# Swaps in an antibody Fv against small redox-active disulfide protein 2

The target was bacterial small redox-active disulfide protein 2: MQIKILGSGCKKCVTLGENTQAALASLGLEADVLKVTDFAEIAAHGVMSTPALAIDDKVVSVGKVLSADEVAALLKAR

The starting Fv, with heavy (HC) and light (LC) chains each numbered sequentially, was: VH: QVQLVQSGAEVKKPGASVKVSCKASGYDISDLIINWVRQAPGQGLEWMGWIIVRLGITNYAQKVQGRVTMTADTSTSTAYMDLRSLRSDDTAVYYCARYEFDDDVFVMDVWGQGTTVTVSS VL: DIVMTQTPLSLSVTPGQPASISCKSSQSLDHPYVPILLYWYLQKPGQPPQLLIYKLSNRFSGVPDRFSGSGSGTDFTLKISRVEAEDVGIYYCMQTDKGKSTFGQGTKVEIK

Predicted structure:
Amino acid sequence: MQIKILGSGCKKCVTLGENTQAALASLGLEADVLKVTDFAEIAAHGVMSTPALAIDDKVVSVGKVLSADEVAALLKAR
Amino acid sequence: QVQLVQSGAEVKKPGASVKVSCKASGYDISDLIINWVRQAPGQGLEWMGWIIVRLGITNYAQKVQGRVTMTADTSTSTAYMDLRSLRSDDTAVYYCARYEFDDDVFVMDVWGQGTTVTVSS
Amino acid sequence: DIVMTQTPLSLSVTPGQPASISCKSSQSLDHPYVPILLYWYLQKPGQPPQLLIYKLSNRFSGVPDRFSGSGSGTDFTLKISRVEAEDVGIYYCMQTDKGKSTFGQGTKVEIK
Repeated sequence: MQIKILGSGCKKCVTLGENTQAALASLGLEADVLKVTDFAEIAAHGVMSTPALAIDDKVVSVGKVLSADEVAALLKAR
Repeated sequence: QVQLVQSGAEVKKPGASVKVSCKASGYDISDLIINWVRQAPGQGLEWMGWIIVRLGITNYAQKVQGRVTMTADTSTSTAYMDLRSLRSDDTAVYYCARYEFDDDVFVMDVWGQGTTVTVSS
Repeated sequence: DIVMTQTPLSLSVTPGQPASISCKSSQSLDHPYVPILLYWYLQKPGQPPQLLIYKLSNRFSGVPDRFSGSGSGTDFTLKISRVEAEDVGIYYCMQTDKGKSTFGQGTKVEIK
């Protein structure tokens, strides 16, 4: 499973990354968590606001810092 | 500082094509995402699409899908919008505008001066 | 496609008085996973559009604080607390959804 954190690397992006790691740990899941900071690649995902979260190339959130519980819910629903 | 300088006015007949240019003055266009927006006489703005120059990836408005091609030439720092099968209701001022990534969102902050395209019999 | 409808289409304002422009979307822009990407542009006579407001309520750099944006759901508003002569032009709302943008039809603001 590959998870992408899309954003410039700002504080919000770091927080989303931390919450994603916490969600993975709470579910006992393993994933490659990648940071996508190049804004051309961000826009190529159809993302117009950051931070964004993608799970296996599907954008599931844009412009929001999801809590660990919210990320966990999205991981379960996949 | 990015400036976008567009090509001059065009007069075309129905059925023809037009290619409008947008040159990034004093800057490398390969780092830009360029939007195209048009405005018919006495009417509002209509978004046509954008191109991610470095990747060559485009996104077109549904109404112009199939008639428009957006390209760029990084060697001349110039973006192009080619509109085919012209109709009289394609008469408009055509603008290019760059996306700037600011405060976690893309915004159209720099606009070209506009290119008037007139389609008449 | 999301349709943006502006009212009024034309507005005459006495200098120094407030102005309010409404923009209504054809469907709610509220989304649990997407912020409201609503923008306001001003097109002064003979000029290309210029950005005033982004992300619903954020003033772009250099935009005076007499401009403010607000709203939710389908209903959005641009307010000008005191209209000045330099504010004459056509105001457009715009939304962005899934990388595609749509503009309102515009509101012309004139000085009485």

All structures and binding effects described here were predicted by computation, not observed in experiments.

## Step 1: HC Ile55 and HC Asn106

Isoleucine went in place of HC Leu55, which touched target Ala40 and Glu41, and asparagine in place of HC Phe106, which lay against target Phe39, Ala43 and Met48. Predicted affinity was far lower, so the starting design remained the template, the best design so far. No reliable binding pose emerged, leaving the cause uncertain.

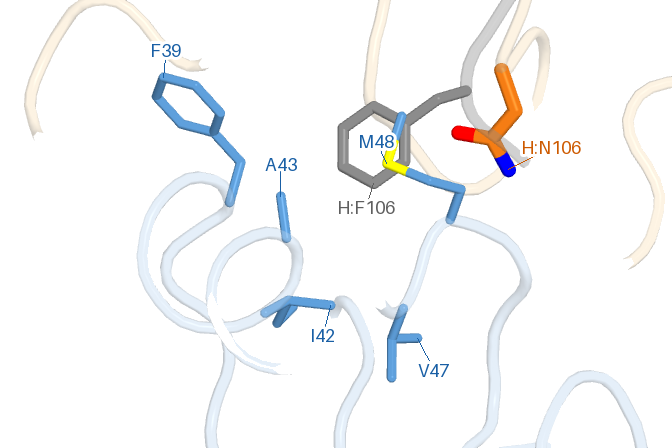
Asparagine (orange) in place of HC Phe106 (gray), with target Phe39, Ala43 and Met48 (blue). Here and below, any dashes link polar atoms that lie close in one sampled model; the description keeps to bonds found in a majority of the models.

## Step 2: LC Tyr34

In CDR-L1, tyrosine was put in place of LC Val34, which touched target Val62. The prediction hardly moved, and the swap was dropped. Tyrosine spanned target Val60 to Val62 and hydrogen-bonded to the Val59 backbone, without evident benefit.

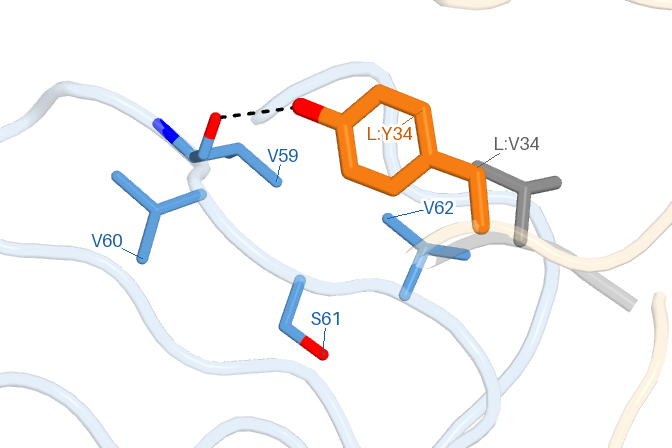
Tyrosine in place of LC Val34, with target Val59 to Val62.

## Step 3: LC Lys32 and LC Tyr34

Tyrosine in place of LC Val34 was paired with lysine in place of LC Pro32, whose backbone hydrogen-bonded to target Lys64. The pair came out ahead in the prediction and became the template. Tyrosine sat much as before, while lysine only grazed target Lys64. Since tyrosine alone had done little, removing the rigid proline may have let the loop settle better.

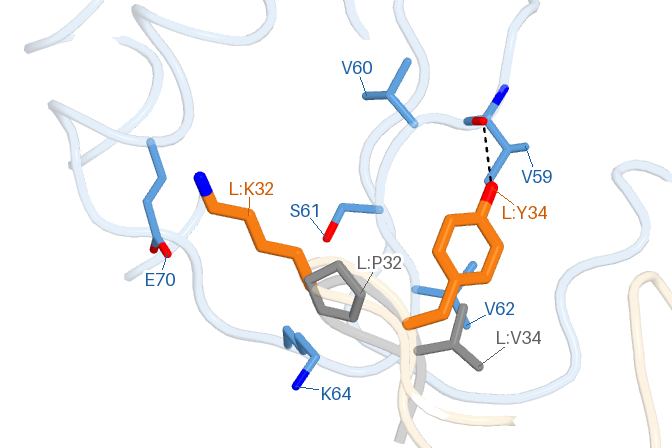
LC Lys32 and Tyr34, with target Val59 to Val62, Lys64 and Glu70.

## Step 4: HC Gly100 and HC Ile107

In CDR-H3, glycine went in place of HC Glu100 and isoleucine in place of HC Val107, neither of which had steadily touched the target. Predicted affinity was higher, and both swaps were kept. The new residues made no steady contact either, suggesting an indirect effect, perhaps on loop shape.

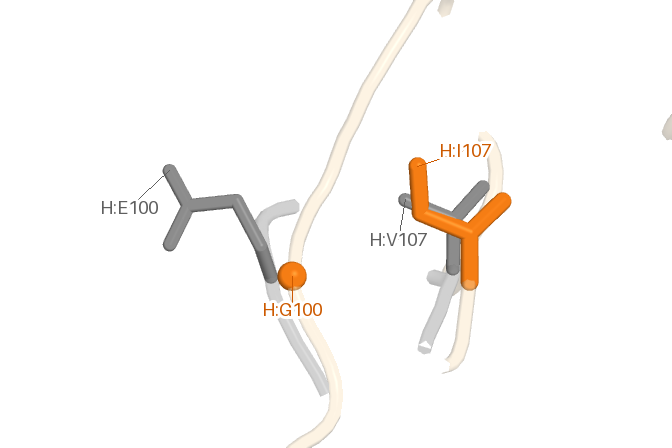
Glycine and isoleucine in place of HC Glu100 and Val107.

## Step 5: HC Leu99

Leucine was tried in place of HC Tyr99, which rested on target Met48. With predicted affinity about the same, the template stood. Leucine also reached that methionine, so an aromatic ring seemed unnecessary here.

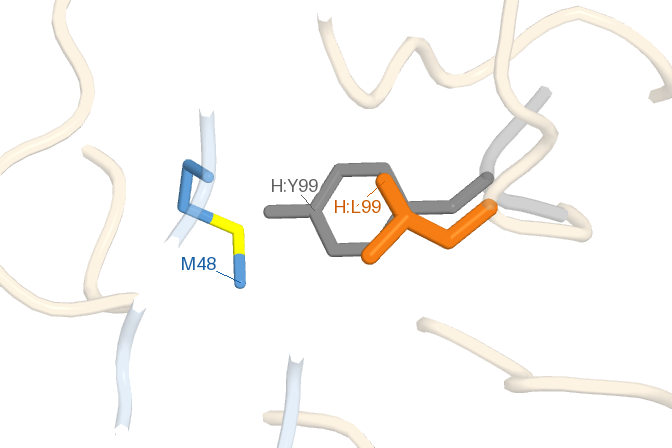
Leucine in place of HC Tyr99, with target Met48.

## Step 6: HC Leu106 and LC Phe33

Leucine went in place of HC Phe106, which touched target Phe39, Ala43, Val47 and Met48, and phenylalanine in place of LC Tyr33, which touched target Ser61, Leu66 and Leu74. This design came out far behind in the prediction and was discarded. LC Phe33 retained the tyrosine's contacts, but leucine lost target Ala43 and Val47, and HC Asp104 lost its salt bridge to target Lys12. Poorer filling of the hydrophobic patch was plausible, although the missing hydroxyl could also have mattered.

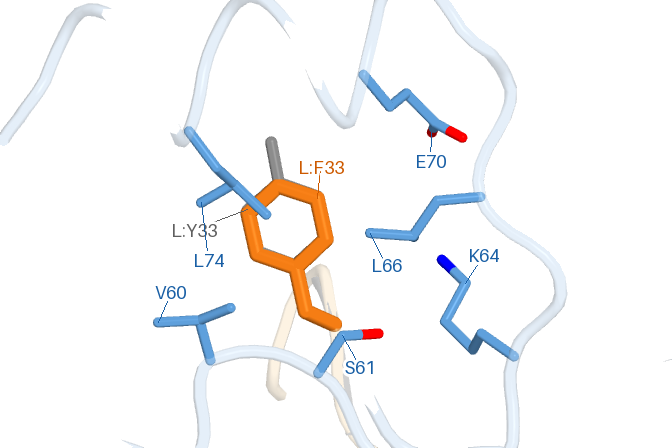
Phenylalanine in place of LC Tyr33, with target Ser61, Leu66, Glu70 and Leu74.

## Step 7: LC Gly34 and LC Glu35

This step put glycine in place of LC Tyr34, which contacted target Val59, Val60 and Val62, and glutamate in place of LC Pro35, which touched target Val62 and Gly63. The prediction was level, and the template stayed. Glycine gave up most of the tyrosine's contacts while glutamate formed a backbone hydrogen bond with target Val62, so opposing effects may have cancelled.

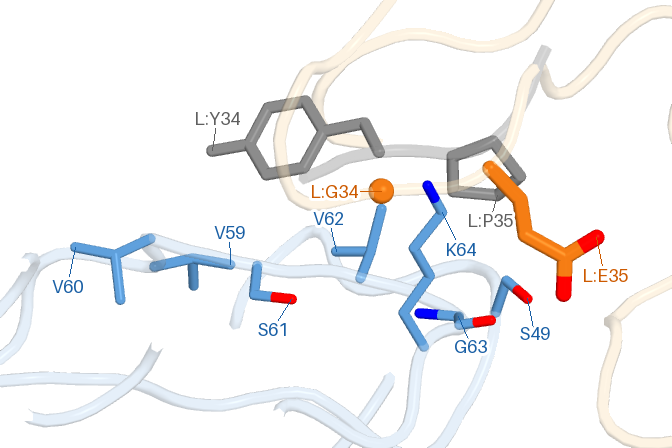
LC Gly34 and Glu35, with target Ser49 and Val59 to Lys64.

## Step 8: LC Glu35

Glutamate alone went in place of LC Pro35, beside target Val62 and Gly63. Higher predicted affinity made this the new template. Glutamate hydrogen-bonded to target Ser49 and, backbone to backbone, to Val62. Proline lacks an amide hydrogen to donate, so its removal probably allowed better pairing with the target's strand.

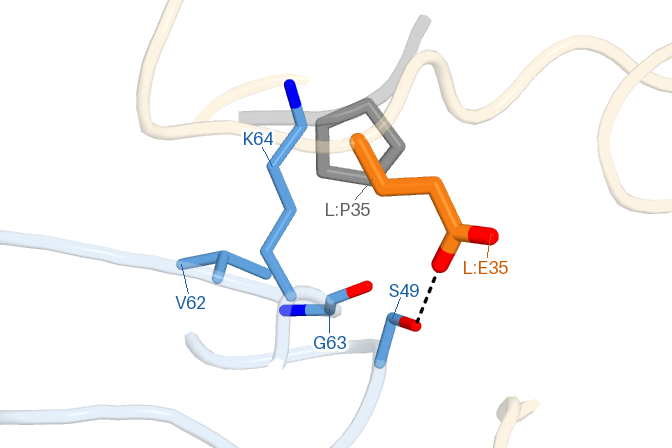
Glutamate in place of LC Pro35, with target Ser49, Val62 and Gly63.

## Step 9: LC Ala34

Alanine was put in place of LC Tyr34, which lay along target Val59 to Val62. Predicted affinity was essentially unchanged, and tyrosine stayed. Alanine merely brushed target Val62 and Lys64, so the ring seemed dispensable. Glycine's apparent cost in step 7 may instead have come from flexibility.

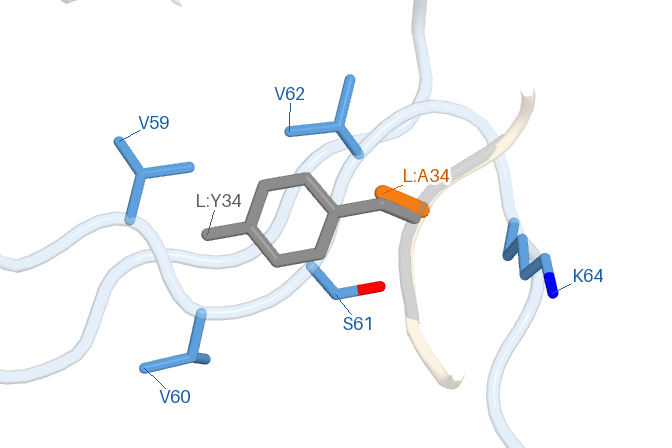
Alanine in place of LC Tyr34, with target Val59 to Val62.

## Step 10: HC Arg99 and LC Lys35

Arginine went in place of HC Tyr99, on target Met48, and lysine in place of LC Glu35, which hydrogen-bonded to target Ser49 and Val62. The pair came out behind in the prediction and was dropped. Lysine kept only the backbone bond of the two, while arginine still touched target Met48, setting a charge against a nonpolar side chain. Either change could have been responsible.

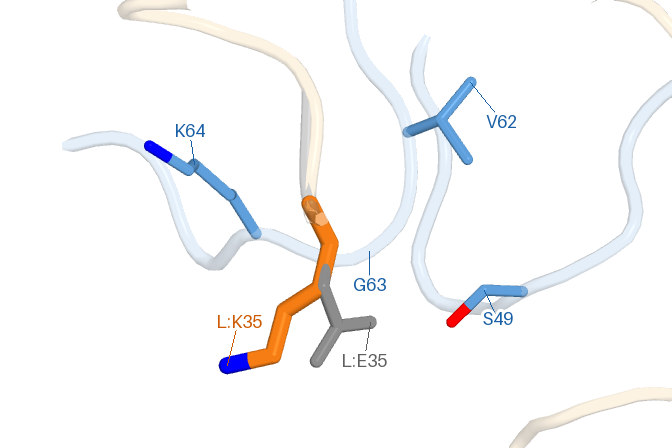
Lysine in place of LC Glu35, with target Ser49, Val62 and Gly63.

## Step 11: HC Lys54 and HC Tyr55

CDR-H2 received lysine in place of HC Arg54, salt-bridged to target Asp38, and tyrosine in place of HC Leu55, against target Ala40 and Glu41. Little changed in the prediction, and neither was kept. Both preserved the old contacts, which probably explained the tie, although lysine also reached target Ala40 and tyrosine hydrogen-bonded to Asp38.

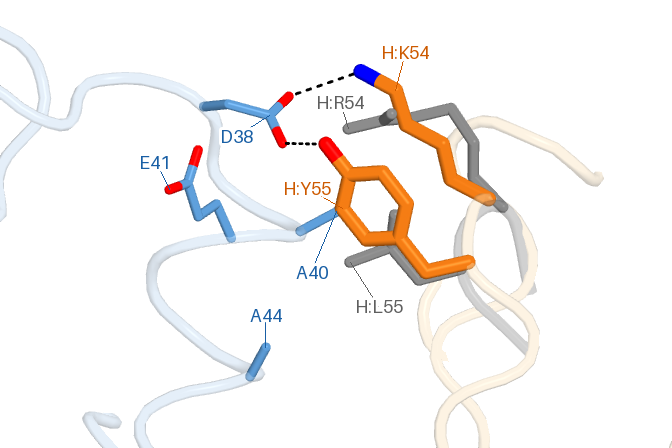
HC Lys54 and Tyr55, with target Asp38, Ala40 and Glu41.

## Step 12: LC Asp31

Aspartate was tried in place of LC His31, whose backbone hydrogen-bonded to target Lys64. Predicted affinity held steady, and histidine stayed. Aspartate made the same bond, as expected for an interaction needing only the backbone.

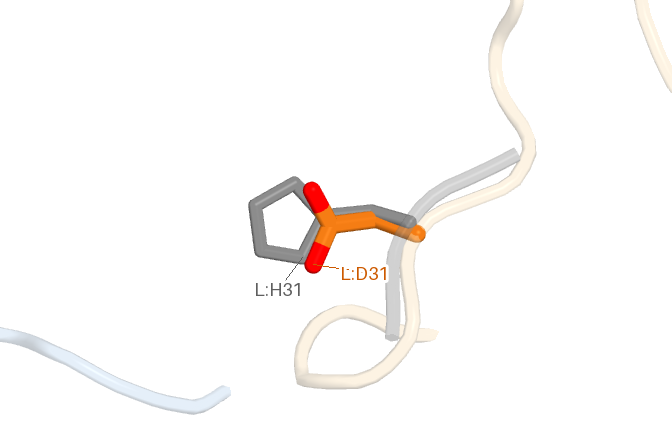
Aspartate in place of LC His31.

## Step 13: LC Asp34 and LC Phe96

Aspartate went in place of LC Tyr34, along target Val59 to Val62, and phenylalanine in place of LC Thr96, which touched target Met48 from CDR-L3. Predicted affinity was lower, and the template stood. Aspartate contacted only target Val62, phenylalanine touched target Gly46 and Met48, and LC Gly99 lost its backbone bond with that glycine. Charge beside a valine or crowding by the ring might have been to blame.

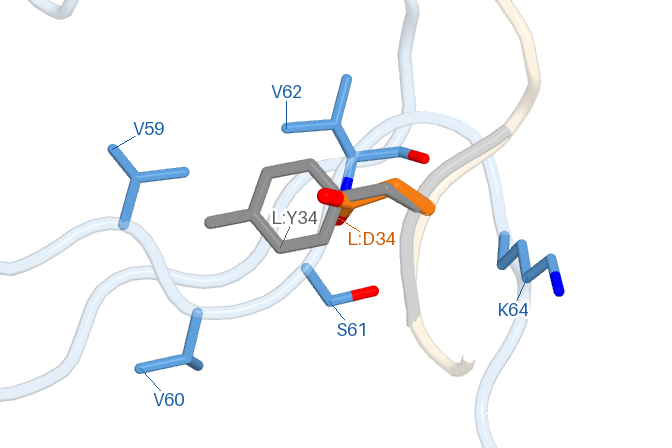
Aspartate in place of LC Tyr34, with target Val59 to Val62.

## Step 14: LC Lys35

Lysine alone went in place of LC Glu35, the partner of target Ser49 and Val62. It came out about even in the prediction and was not adopted. The bond to target Ser49 vanished while the backbone bond survived, supporting backbone pairing as the gain in step 8. By inference, step 10 had suffered from HC Arg99, alone or in combination.

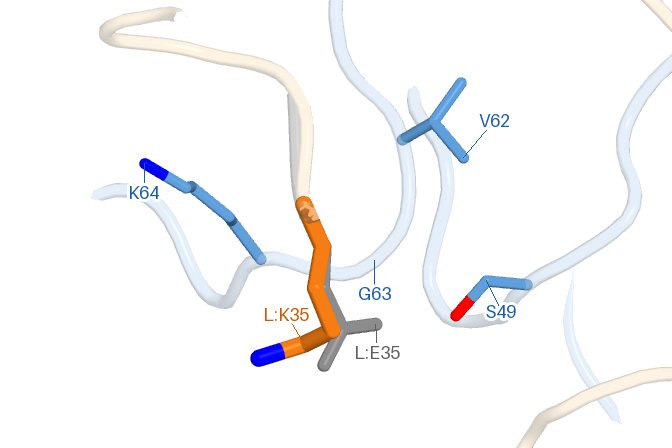
Lysine in place of LC Glu35, with target Ser49 and Val62 to Lys64.

## Step 15: LC Trp34

Tryptophan was put in place of LC Tyr34, along target Val59 to Val62. Similar predicted affinity left the template unchanged. The larger ring covered all four residues and hydrogen-bonded to the target's Val60 backbone, but extra coverage here apparently added little.

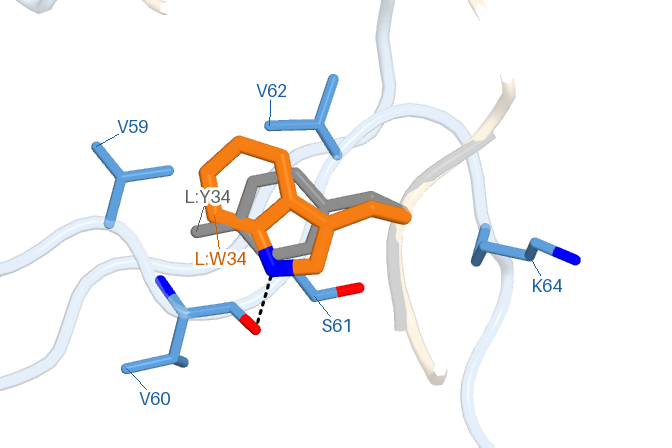
Tryptophan in place of LC Tyr34, with target Val59 to Val62.

## Step 16: HC Lys54 and HC Val106

Lysine went in place of HC Arg54, the partner of target Asp38, and valine in place of HC Phe106, against target Phe39, Ala43 and Met48. The design came out behind in the prediction and was set aside. Lysine kept the salt bridge, but valine fell short of target Ala43. Because lysine had been tolerated in step 11, valine was the likelier cause, though it was not tested alone.

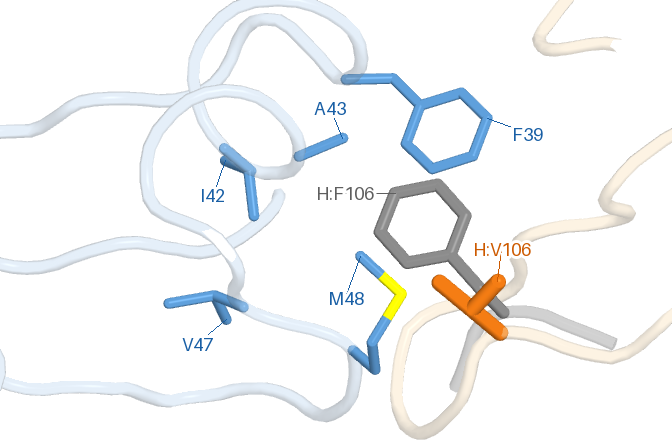
Valine in place of HC Phe106, with target Phe39, Ala43 and Met48.

## Step 17: HC Pro106 and LC Arg99

Proline went in place of HC Phe106 and arginine in place of LC Gly99, whose backbones had paired with target Met48 and Gly46, respectively. Predicted affinity was much lower, and both were discarded. Each still touched its partner, but both hydrogen bonds disappeared, as did the ring's contacts with target Phe39 and Ala43. Either swap could have contributed.

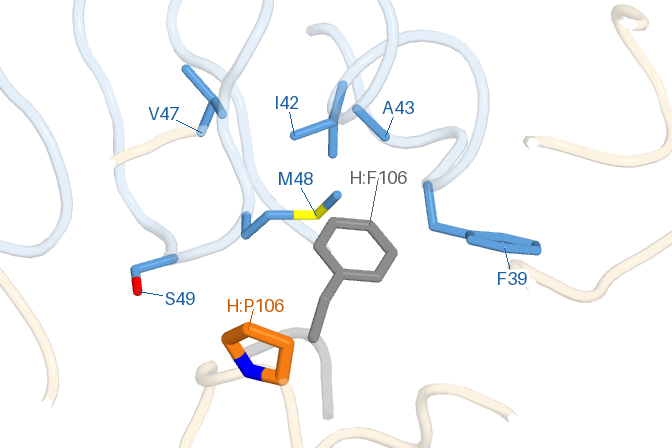
Proline in place of HC Phe106, with target Phe39, Ala43 and Met48.

## Step 18: HC Val107 and LC Gly34

Valine returned in place of HC Ile107, which had no steady target contact, and glycine went in place of LC Tyr34, along target Val59 to Val62. The pair came out behind in the prediction and was dropped. Valine made no steady contact, glycine only skimmed the target, and LC His31 lost its bond to target Lys64. A looser CDR-L1 or altered support for CDR-H3 could have explained this.

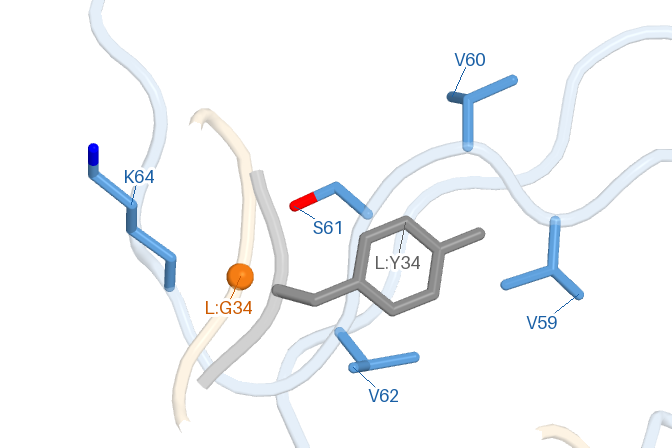
Glycine in place of LC Tyr34, with target Val59 to Val62 and Lys64.

## The final design and the target's preferences

The best design was the template from step 8, carrying HC Gly100 and Ile107 with LC Lys32, Tyr34 and Glu35. Its predicted affinity was far higher than at the start, and its interface was modelled with confidence.

Its sequence was: VH: QVQLVQSGAEVKKPGASVKVSCKASGYDISDLIINWVRQAPGQGLEWMGWIIVRLGITNYAQKVQGRVTMTADTSTSTAYMDLRSLRSDDTAVYYCARYGFDDDVFIMDVWGQGTTVTVSS VL: DIVMTQTPLSLSVTPGQPASISCKSSQSLDHKYYEILLYWYLQKPGQPPQLLIYKLSNRFSGVPDRFSGSGSGTDFTLKISRVEAEDVGIYYCMQTDKGKSTFGQGTKVEIK

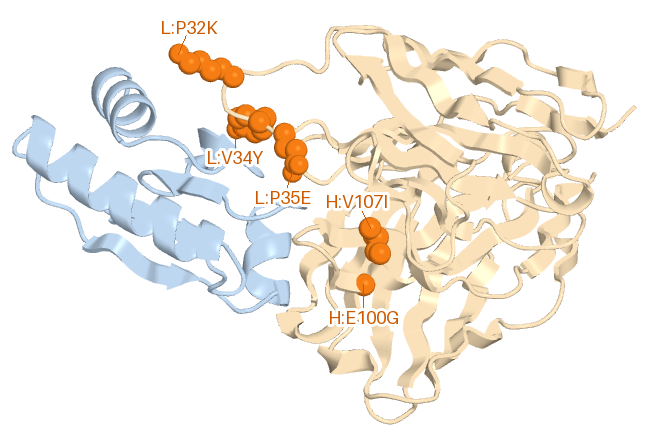
The final complex, with the target pale blue, the binder pale orange and changed side chains as orange spheres.

The predictions favored a large hydrophobic ring at HC 106, covering target Phe39, Ala43 and Met48 while pairing with the Met48 backbone. Every design lacking this phenylalanine fell behind, although each carried a second swap. Nearby, HC 99 suited tyrosine or leucine. Charged partners accompanied this patch: HC Asp104 for target Lys12, and arginine or lysine at HC 54 for target Asp38.

Along the target's strand, the predictions favored backbone pairing of LC 33 and 35 with target Val62, with LC Tyr33 resting on target Leu66 and Leu74. LC 35 accepted either charge, and LC 34 accepted sizes from alanine to tryptophan. HC Gly100 and Ile107 helped as a pair without steady target contact.

The predictions argued against proline at LC 35 and, less directly, against proline at LC 32, glycine at LC 34, arginine at HC 99 and swaps that broke the backbone bond between LC Gly99 and target Gly46.